User: The target is an HPr domain-containing protein from Fictibacillus.

Target sequence: MKNISSRSYSANGKITAAKAMSILKTAHKYKNKVFISREGMTLPAQQLASLVSFFLTLKEGESFLVIAEGRDADAFLDHLHHQFQ

Starting nanobody, numbered sequentially: QVQLVESGGGLVQAGGSLRLSCAVSGRTLSTLIMGWFRQAPGKEREFVAGIVSLVDRSYVADSAKGRFTISRDNAKNSVYLQMDSLKPEDTALYYCAARELSEEGNIRREEDYRYWGQGTQVTVSS

Structure prediction before any mutation:
């Protein structure tokens, strides 16, 4: 069943290009449409370069929002939670 | 504080159309997930449609799919429920609801919605 879910995450520690790639692969695997957002910046999680740029400009401890649309949106967000801990 | 004011309810014949509005004050739509719920006499309240205004993505419950459309107008800080091909079974008190986009939850779960309007009555006659 299709769903739209959201969750807030914190940047605890360095978020690398490898982690950004893993997020893209996971979003594709779950067949989710995914958006990431923070104050003044909202973008679809579709291109690695954009996602890496988003994370490189995050301050330590800054919160960002992930919005997932798809059948397994909650499972995707749960998986992502573990990656940012 | 966030306040939600519904309008547009009324009496309509089966097969007719009605447009509900929800005006939001105290918060910009872009920070919220908005939903429409309805409660028929003697039944539990159920999800009808919801929208994430920030990214303009929406979901409509199966019972209303193809007949109801949810939309938003950021300039008026309002959301709308366009209801077409109305049936007597659509008779209910319709509520606008909102929750923080930053809080954990999903668009269909009633328990995740923090702010609620007073409701607007929709009555569909045979």
């Amino acid at each position: 069943m299709k769903n739209i879910s959201s969750r807030s995450y914190s940047a605890n520690g360095k978020i690398t290009a490898a982690k950004a790639m893993s997020i893209l692969k996971t979003a594709h695997k779950y067949k989710n449409k995914v958006f990431i957002s923070r104050e003044g910046m909202t973008l679809p999680a579709q291109q690695l370069a954009s996602l890496v740029s988003f994370f490189l400009t995050l301050k330590e401890g800054e919160s960002f929002l992930v919005i997932a649309e798809g059948r397994d949106a909650d499972a995707f967000l749960d998986h992502l939670h573990h990656q940012f801990q | 504080q966030v306040q939600l004011v519904e309008s547009g309810g009324g009496l309509v014949q089966a097969g007719g159309s009605l447009r509900l509005s929800c005006a939001v004050s105290g918060r910009t739509l872009s920070t919220l997930i908005m939903g429409w719920f309805r409660q028929a006499p003697g039944k539990e309240r159920e999800f009808v449609a919801g929208i994430v205004s920030l990214v303009d993505r929406s979901y409509v419950a199966d019972s209303a799919k193809g007949r109801f459309t949810i939309s938003r107008d950021n300039a008026k800080n309002s959301v709308y429920l366009q209801m077409d091909s109305l049936k007597p079974e659509d008779t209910a008190l319709y509520y606008c609801a909102a929750r923080e986009l930053s809080e954990e939850g999903n668009i269909r779960r009633e328990e995740d919605y923090r702010y609620w309007g007073q409701g607007t009555q929709v009555t569909v006659s045979s």

Reply: Every structure and every verdict on binding here is a computed prediction, not a measurement.

User: The first mutant has I33H, V52I and R57F. Binder Ile33 and Val52 only graze the target, while Arg57 in CDR2 lies against target Lys33 and Phe35 and forms a salt bridge with Glu69. What happens?

Reply: The predicted effect is strongly negative, and no reliable pose emerges. Losing the salt bridge may matter, but the three edits cannot be separated.

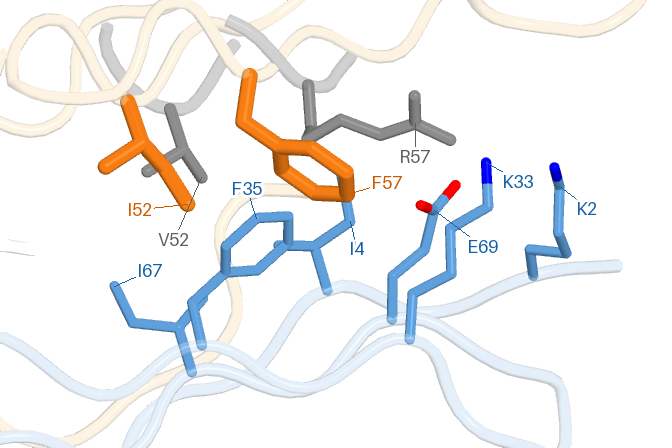
R57F and V52I near target Ile4, Lys33, Phe35 and Glu69, with old side chains gray, new ones orange and target residues blue. The close-ups each come from a single predicted structure, whose polar contacts are dashed; the description keeps to bonds found in a majority of the models.

User: What about R57E, E103D and N106S? Besides Arg57, these replace CDR3 residues that brush the target, Glu103 at Ser6 and Asn106 around Asn3 and Asp74.

Reply: This is predicted to be very damaging, again without a dependable pose. Glu57 would face target Glu69, plausibly turning attraction into repulsion.

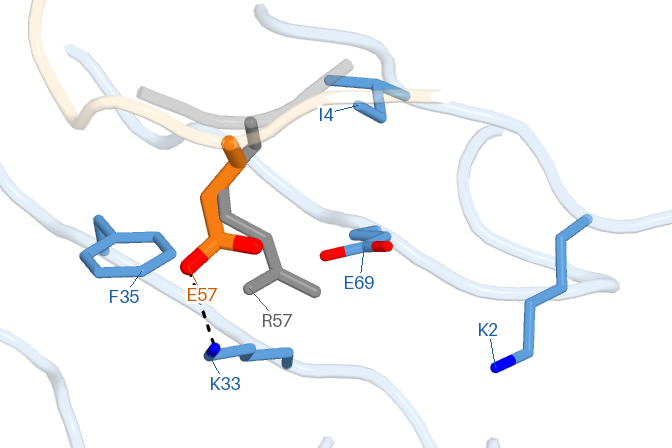
R57E beside target Lys33, Phe35 and Glu69.

User: And R57S with S102D? Binder Ser102 lightly touches target Arg7, Ser8 and Leu65.

Reply: By the model, this mutant is less likely to bind. Its placement is uncertain, though serine could not reproduce Arg57's charge pairing.

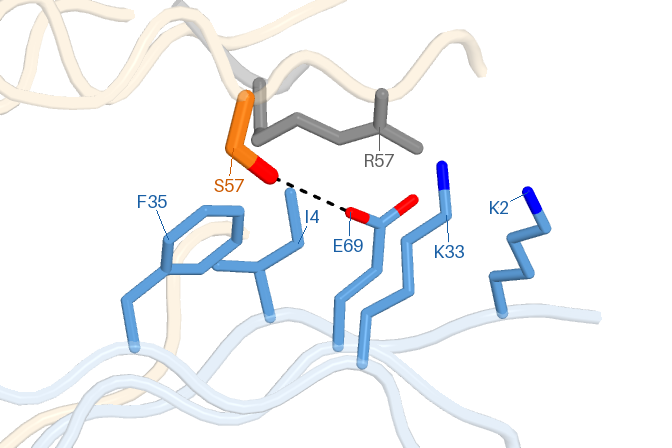
R57S near target Lys33, Phe35 and Glu69.

User: Next come E104T and I107W. Binder Glu104 forms a salt bridge with target Arg7 but sits near Asp78, while Ile107 rests on target Ile4 and pairs with its backbone.

Reply: The pair is predicted to be tolerated, with no real gain, so the parent stays. Thr104 still leans on Arg7, and Trp107 keeps the backbone bond while also reaching Asn3. Perhaps losing the salt bridge is offset by relieving repulsion from Asp78.

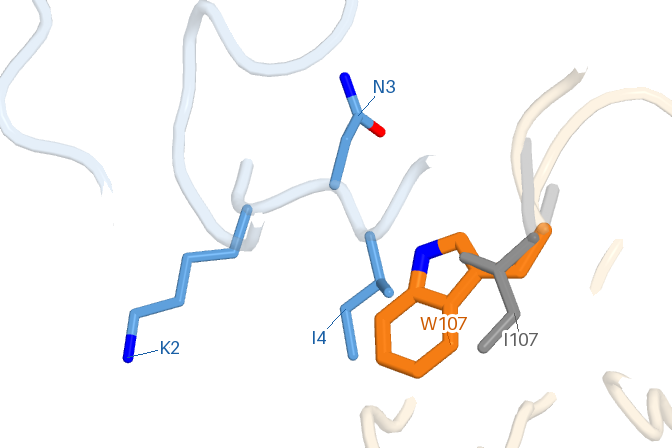
I107W beside target Lys2, Asn3 and Ile4.

User: What of M34V with E104R? Binder Met34 in CDR1 has no steady target contact, and Glu104 lies near both Arg7 and Asp78.

Reply: The predicted effect is strongly positive, and this becomes the parent. Arg104 forms a salt bridge with target Asp78 and still lies against Arg7, despite their like charges. That new pairing is the likelier cause, although Val34, still out of contact, could act indirectly.

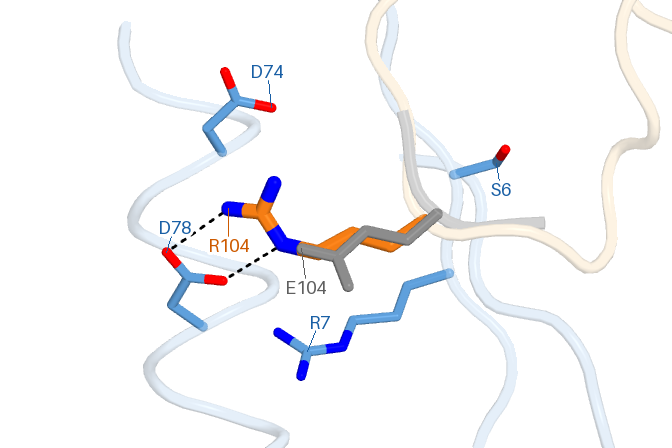
E104R near target Arg7, Asp74 and Asp78.

User: How does R57Y fare alone? In this parent, Arg57 contacts target Phe35 and Glu69.

Reply: It is predicted to be damaging. Tyr57 rests against Ile4, Phe35 and Glu69 but makes no salt bridge, suggesting that aromatic packing cannot replace the charge.

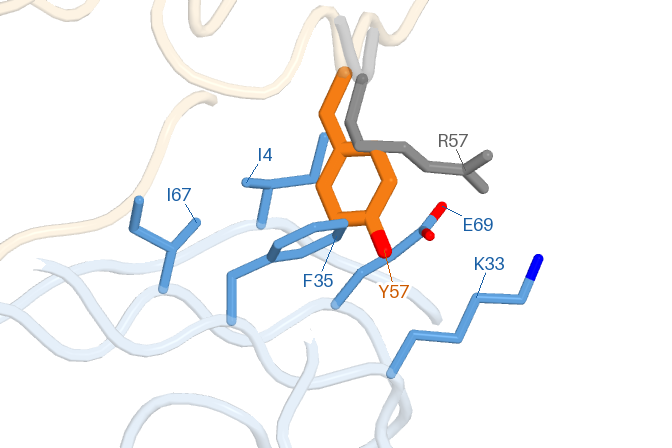
R57Y among target Ile4, Phe35 and Glu69.

User: Now L101K, G105E and I107V. Binder Leu101 covers target Leu65 and Ile67, Gly105 shares a backbone hydrogen bond with Ser6, and Ile107 shares one with Ile4.

Reply: The model makes binding far less likely and finds no convincing pose. Lysine may suit the hydrophobic patch poorly, and glutamate may crowd the backbone pairing.

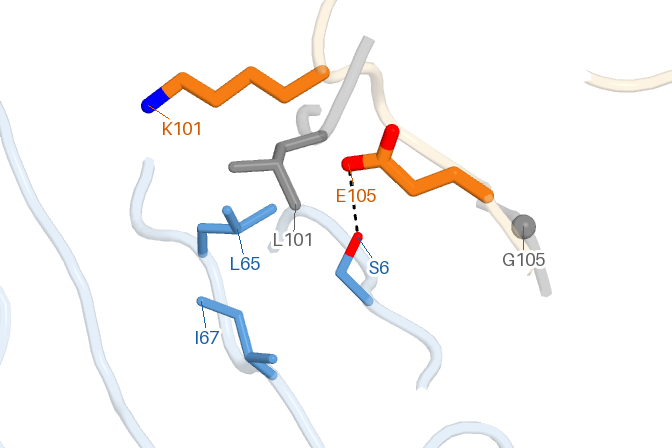
G105E and L101K near target Ser6, Leu65 and Ile67.

User: What about I33M? Binder Ile33 in CDR1 just skims target Ser6.

Reply: This edit is predicted to be advantageous and joins the parent. Met33 settles against target Ile4 and Ser5, probably because its longer, unbranched chain reaches further. Binder Ser102 also gains a hydrogen bond with Ser8, while Leu101 trades contact with Ile67 for Ser6.

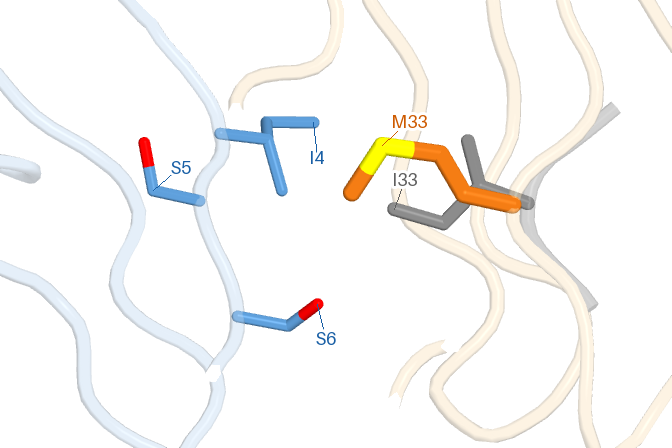
I33M beside target Ile4, Ser5 and Ser6.

User: And R104K with I107Y? Binder Arg104 pairs with target Asp78, and Ile107 sits on Ile4.

Reply: The predicted effect is sharply negative. Yet Lys104 keeps the salt bridge, and Tyr107 keeps the backbone pairing and adds a hydrogen bond to target Lys2's backbone. Met33 loses its packing, which may contribute, but the contacts do not readily explain so large a drop.

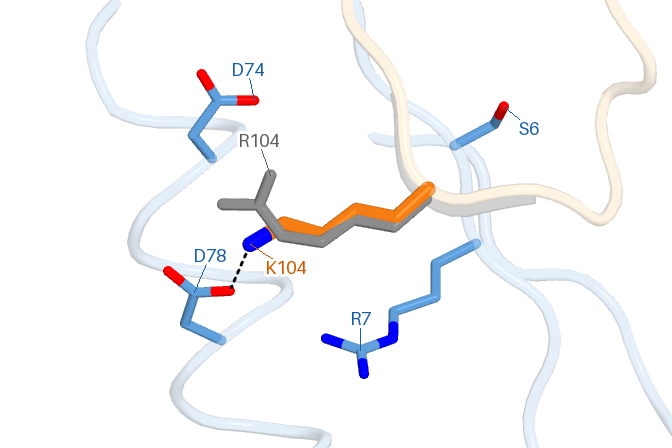
R104K near target Arg7, Asp74 and Asp78.

User: The next mutant has S58G, S102R and I107L. Binder Ser58 grazes target Ile4 and Glu69, Ser102 hydrogen-bonds with Ser8 through the backbone, and Ile107 still sits on Ile4.

Reply: It is more likely to bind, by the model, and all three edits carry forward. Arg102 keeps the Ser8 bonds and Gly58 stays peripheral. Leu107 adds a backbone hydrogen bond with target Asn3, while binder Val52 now meets Ile4 and Asn106 meets Asn3 and Ser5. A closer fit along this strand may be responsible, though no single edit can take credit.

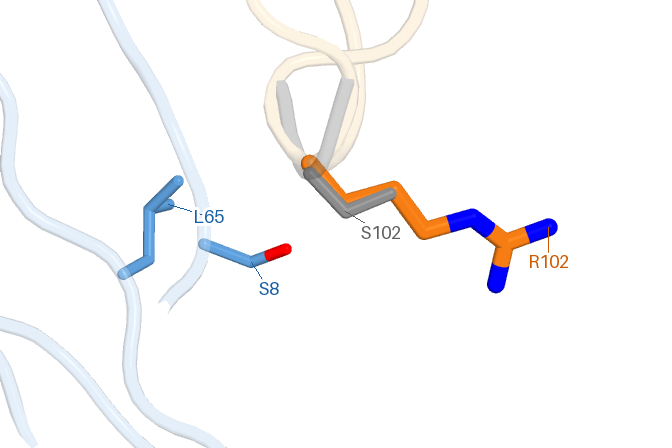
S102R near target Ser8 and Leu65.

User: What about R57L, R102D and R104E? These binder arginines engage target Glu69, Ser8 and Asp78, respectively.

Reply: Together they are predicted to be severely damaging. Leu57 touches Phe35 and Glu69 without a salt bridge, Asp102 loses the Ser8 bonds, and Glu104 pairs with Arg7 but faces Asp78 again. Each could contribute.

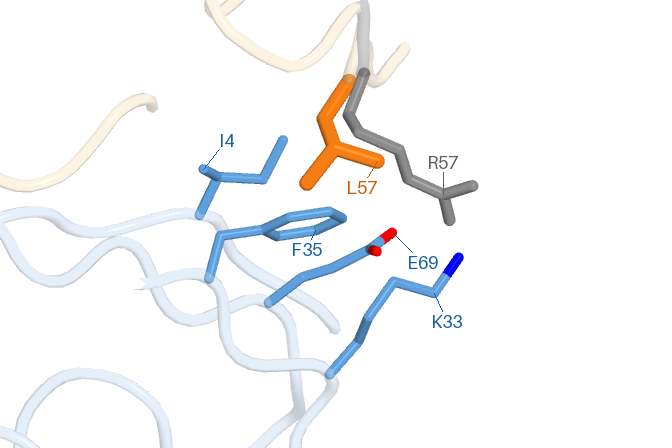
R57L beside target Phe35 and Glu69.

User: And G58S with Y59H? Binder Gly58 hardly meets target Ile4, while Tyr59 lies along Lys2, Asn3 and Ile4 and hydrogen-bonds to Glu69.

Reply: The predicted effect is neutral, so the parent is kept. Ser58 remains marginal and His59 reproduces tyrosine's contacts, suggesting that either polar ring serves.

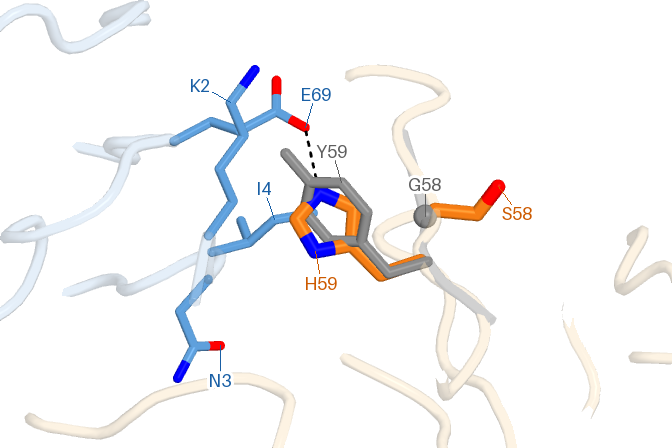
Y59H and G58S near target Lys2, Asn3, Ile4 and Glu69.

User: What of G58R with G105E? Binder Gly58 is at the fringe near target Ile4, and Gly105 pairs with Ser6's backbone.

Reply: Binding becomes much less likely in the model, with no trustworthy pose. Both mutants carrying G105E behave this way, hinting that the position has little room or dislikes negative charge, though that edit never appears alone.

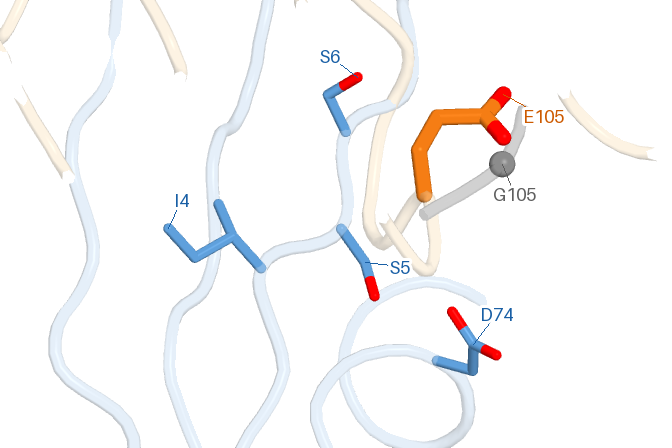
G105E, with the mutant laid onto the parent's pose, near target Ile4, Ser5, Ser6 and Asp74.

User: Next are R102H and R108I. Binder Arg102 bonds with target Ser8, and Arg108 lies against Met1 and Asn3, hydrogen-bonding with Lys2 and Asn3.

Reply: The predicted effect is negative. His102 retains the Ser8 bonds, whereas Ile108 keeps the packing but loses its hydrogen bonds, and binder Leu101 no longer packs against Ser6. The weaker hold on the target's N-terminus is a plausible cause.

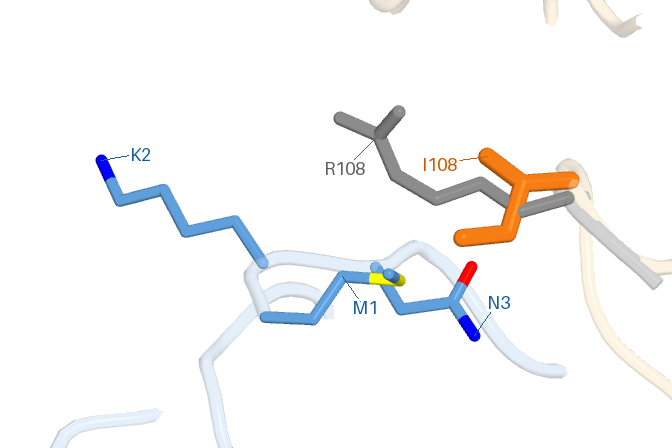
R108I beside target Met1, Lys2 and Asn3.

User: How about R99Q? Binder Arg99 in CDR3 hydrogen-bonds to target Ser6.

Reply: The model rates this mutant less likely to bind. Gln99 makes no steady contact, and binder Leu101, Arg102 and Asn106 each lose an interaction. Arg99 may therefore help position the whole loop.

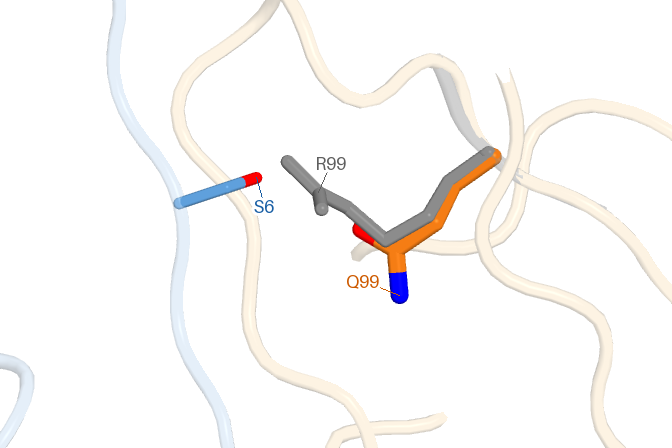
R99Q near target Ser6.

User: And R109G? Binder Arg109 forms a salt bridge with target Asp74.

Reply: It is predicted to be tolerated, without displacing the parent. Gly109 has no steady contact and binder Val55 slips off Ile67, yet little changes overall, so this salt bridge seems dispensable.

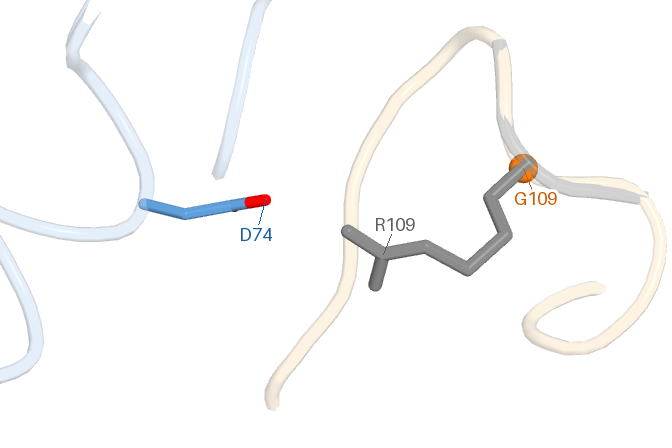
R109G near target Asp74.

User: What about R57S, R102S and L107I? Binder Arg57 contacts target Phe35 and Glu69, Arg102 bonds with Ser8, and Leu107 with Asn3 and Ile4.

Reply: The combination is predicted to be damaging. Ser57 offers Glu69 only a hydrogen bond and leaves Phe35, Ser102 keeps the Ser8 bonds, and Ile107 loses the Asn3 bond. The missing salt bridge and the reversal of two earlier edits could both matter.

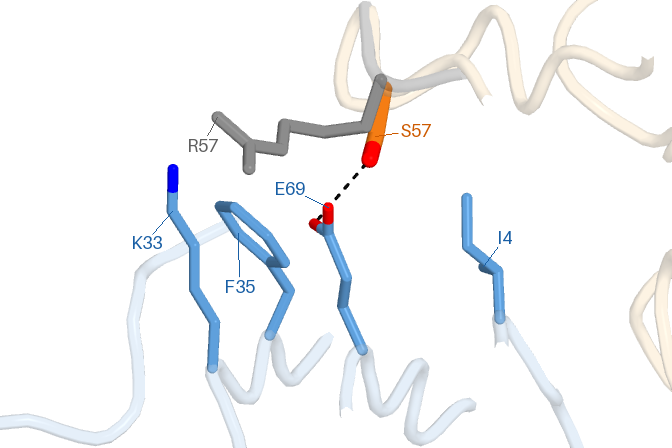
R57S near target Phe35 and Glu69.

User: Which design is best overall?

Reply: The one carrying I33M, M34V, S58G, S102R, E104R and I107L. It is predicted to be far more likely to bind than the start, with a confidently modelled interface.

Final sequence: QVQLVESGGGLVQAGGSLRLSCAVSGRTLSTLMVGWFRQAPGKEREFVAGIVSLVDRGYVADSAKGRFTISRDNAKNSVYLQMDSLKPEDTALYYCAARELRERGNLRREEDYRYWGQGTQVTVSS

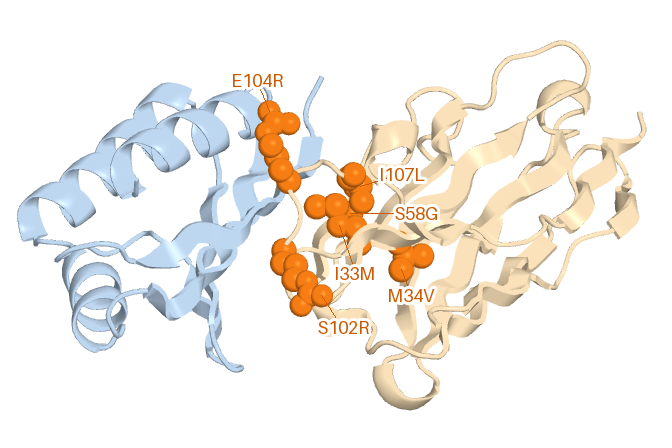
The final complex, with the target pale blue, the binder pale orange and side chains that differ from the start as orange spheres.

User: What does this target want from a binder?

Reply: The predictions favor a CDR3 that pairs with the backbone of the target's first strand, through binder Arg102 at Ser8, Gly105 at Ser6 and Leu107 at Ile4. Arg99 appears to support this arrangement, and Arg108 holds the N-terminus.

They also favor arginine at binder position 57, facing target Glu69, and at 104, facing Asp78, where lysine is not shown to substitute. Hydrophobic packing comes from binder Met33 against target Ile4, Val55 against Phe35 and Ile67, and Leu101 against Leu65. Position 59 accepts tyrosine or histidine, 58 glycine or serine, and 109 can lose its charge.

The predictions argue against replacing Arg57 or Arg99 and, less certainly because those edits come in groups, against acidic residues at 102, 104 or 105, lysine at 101 and isoleucine at 108.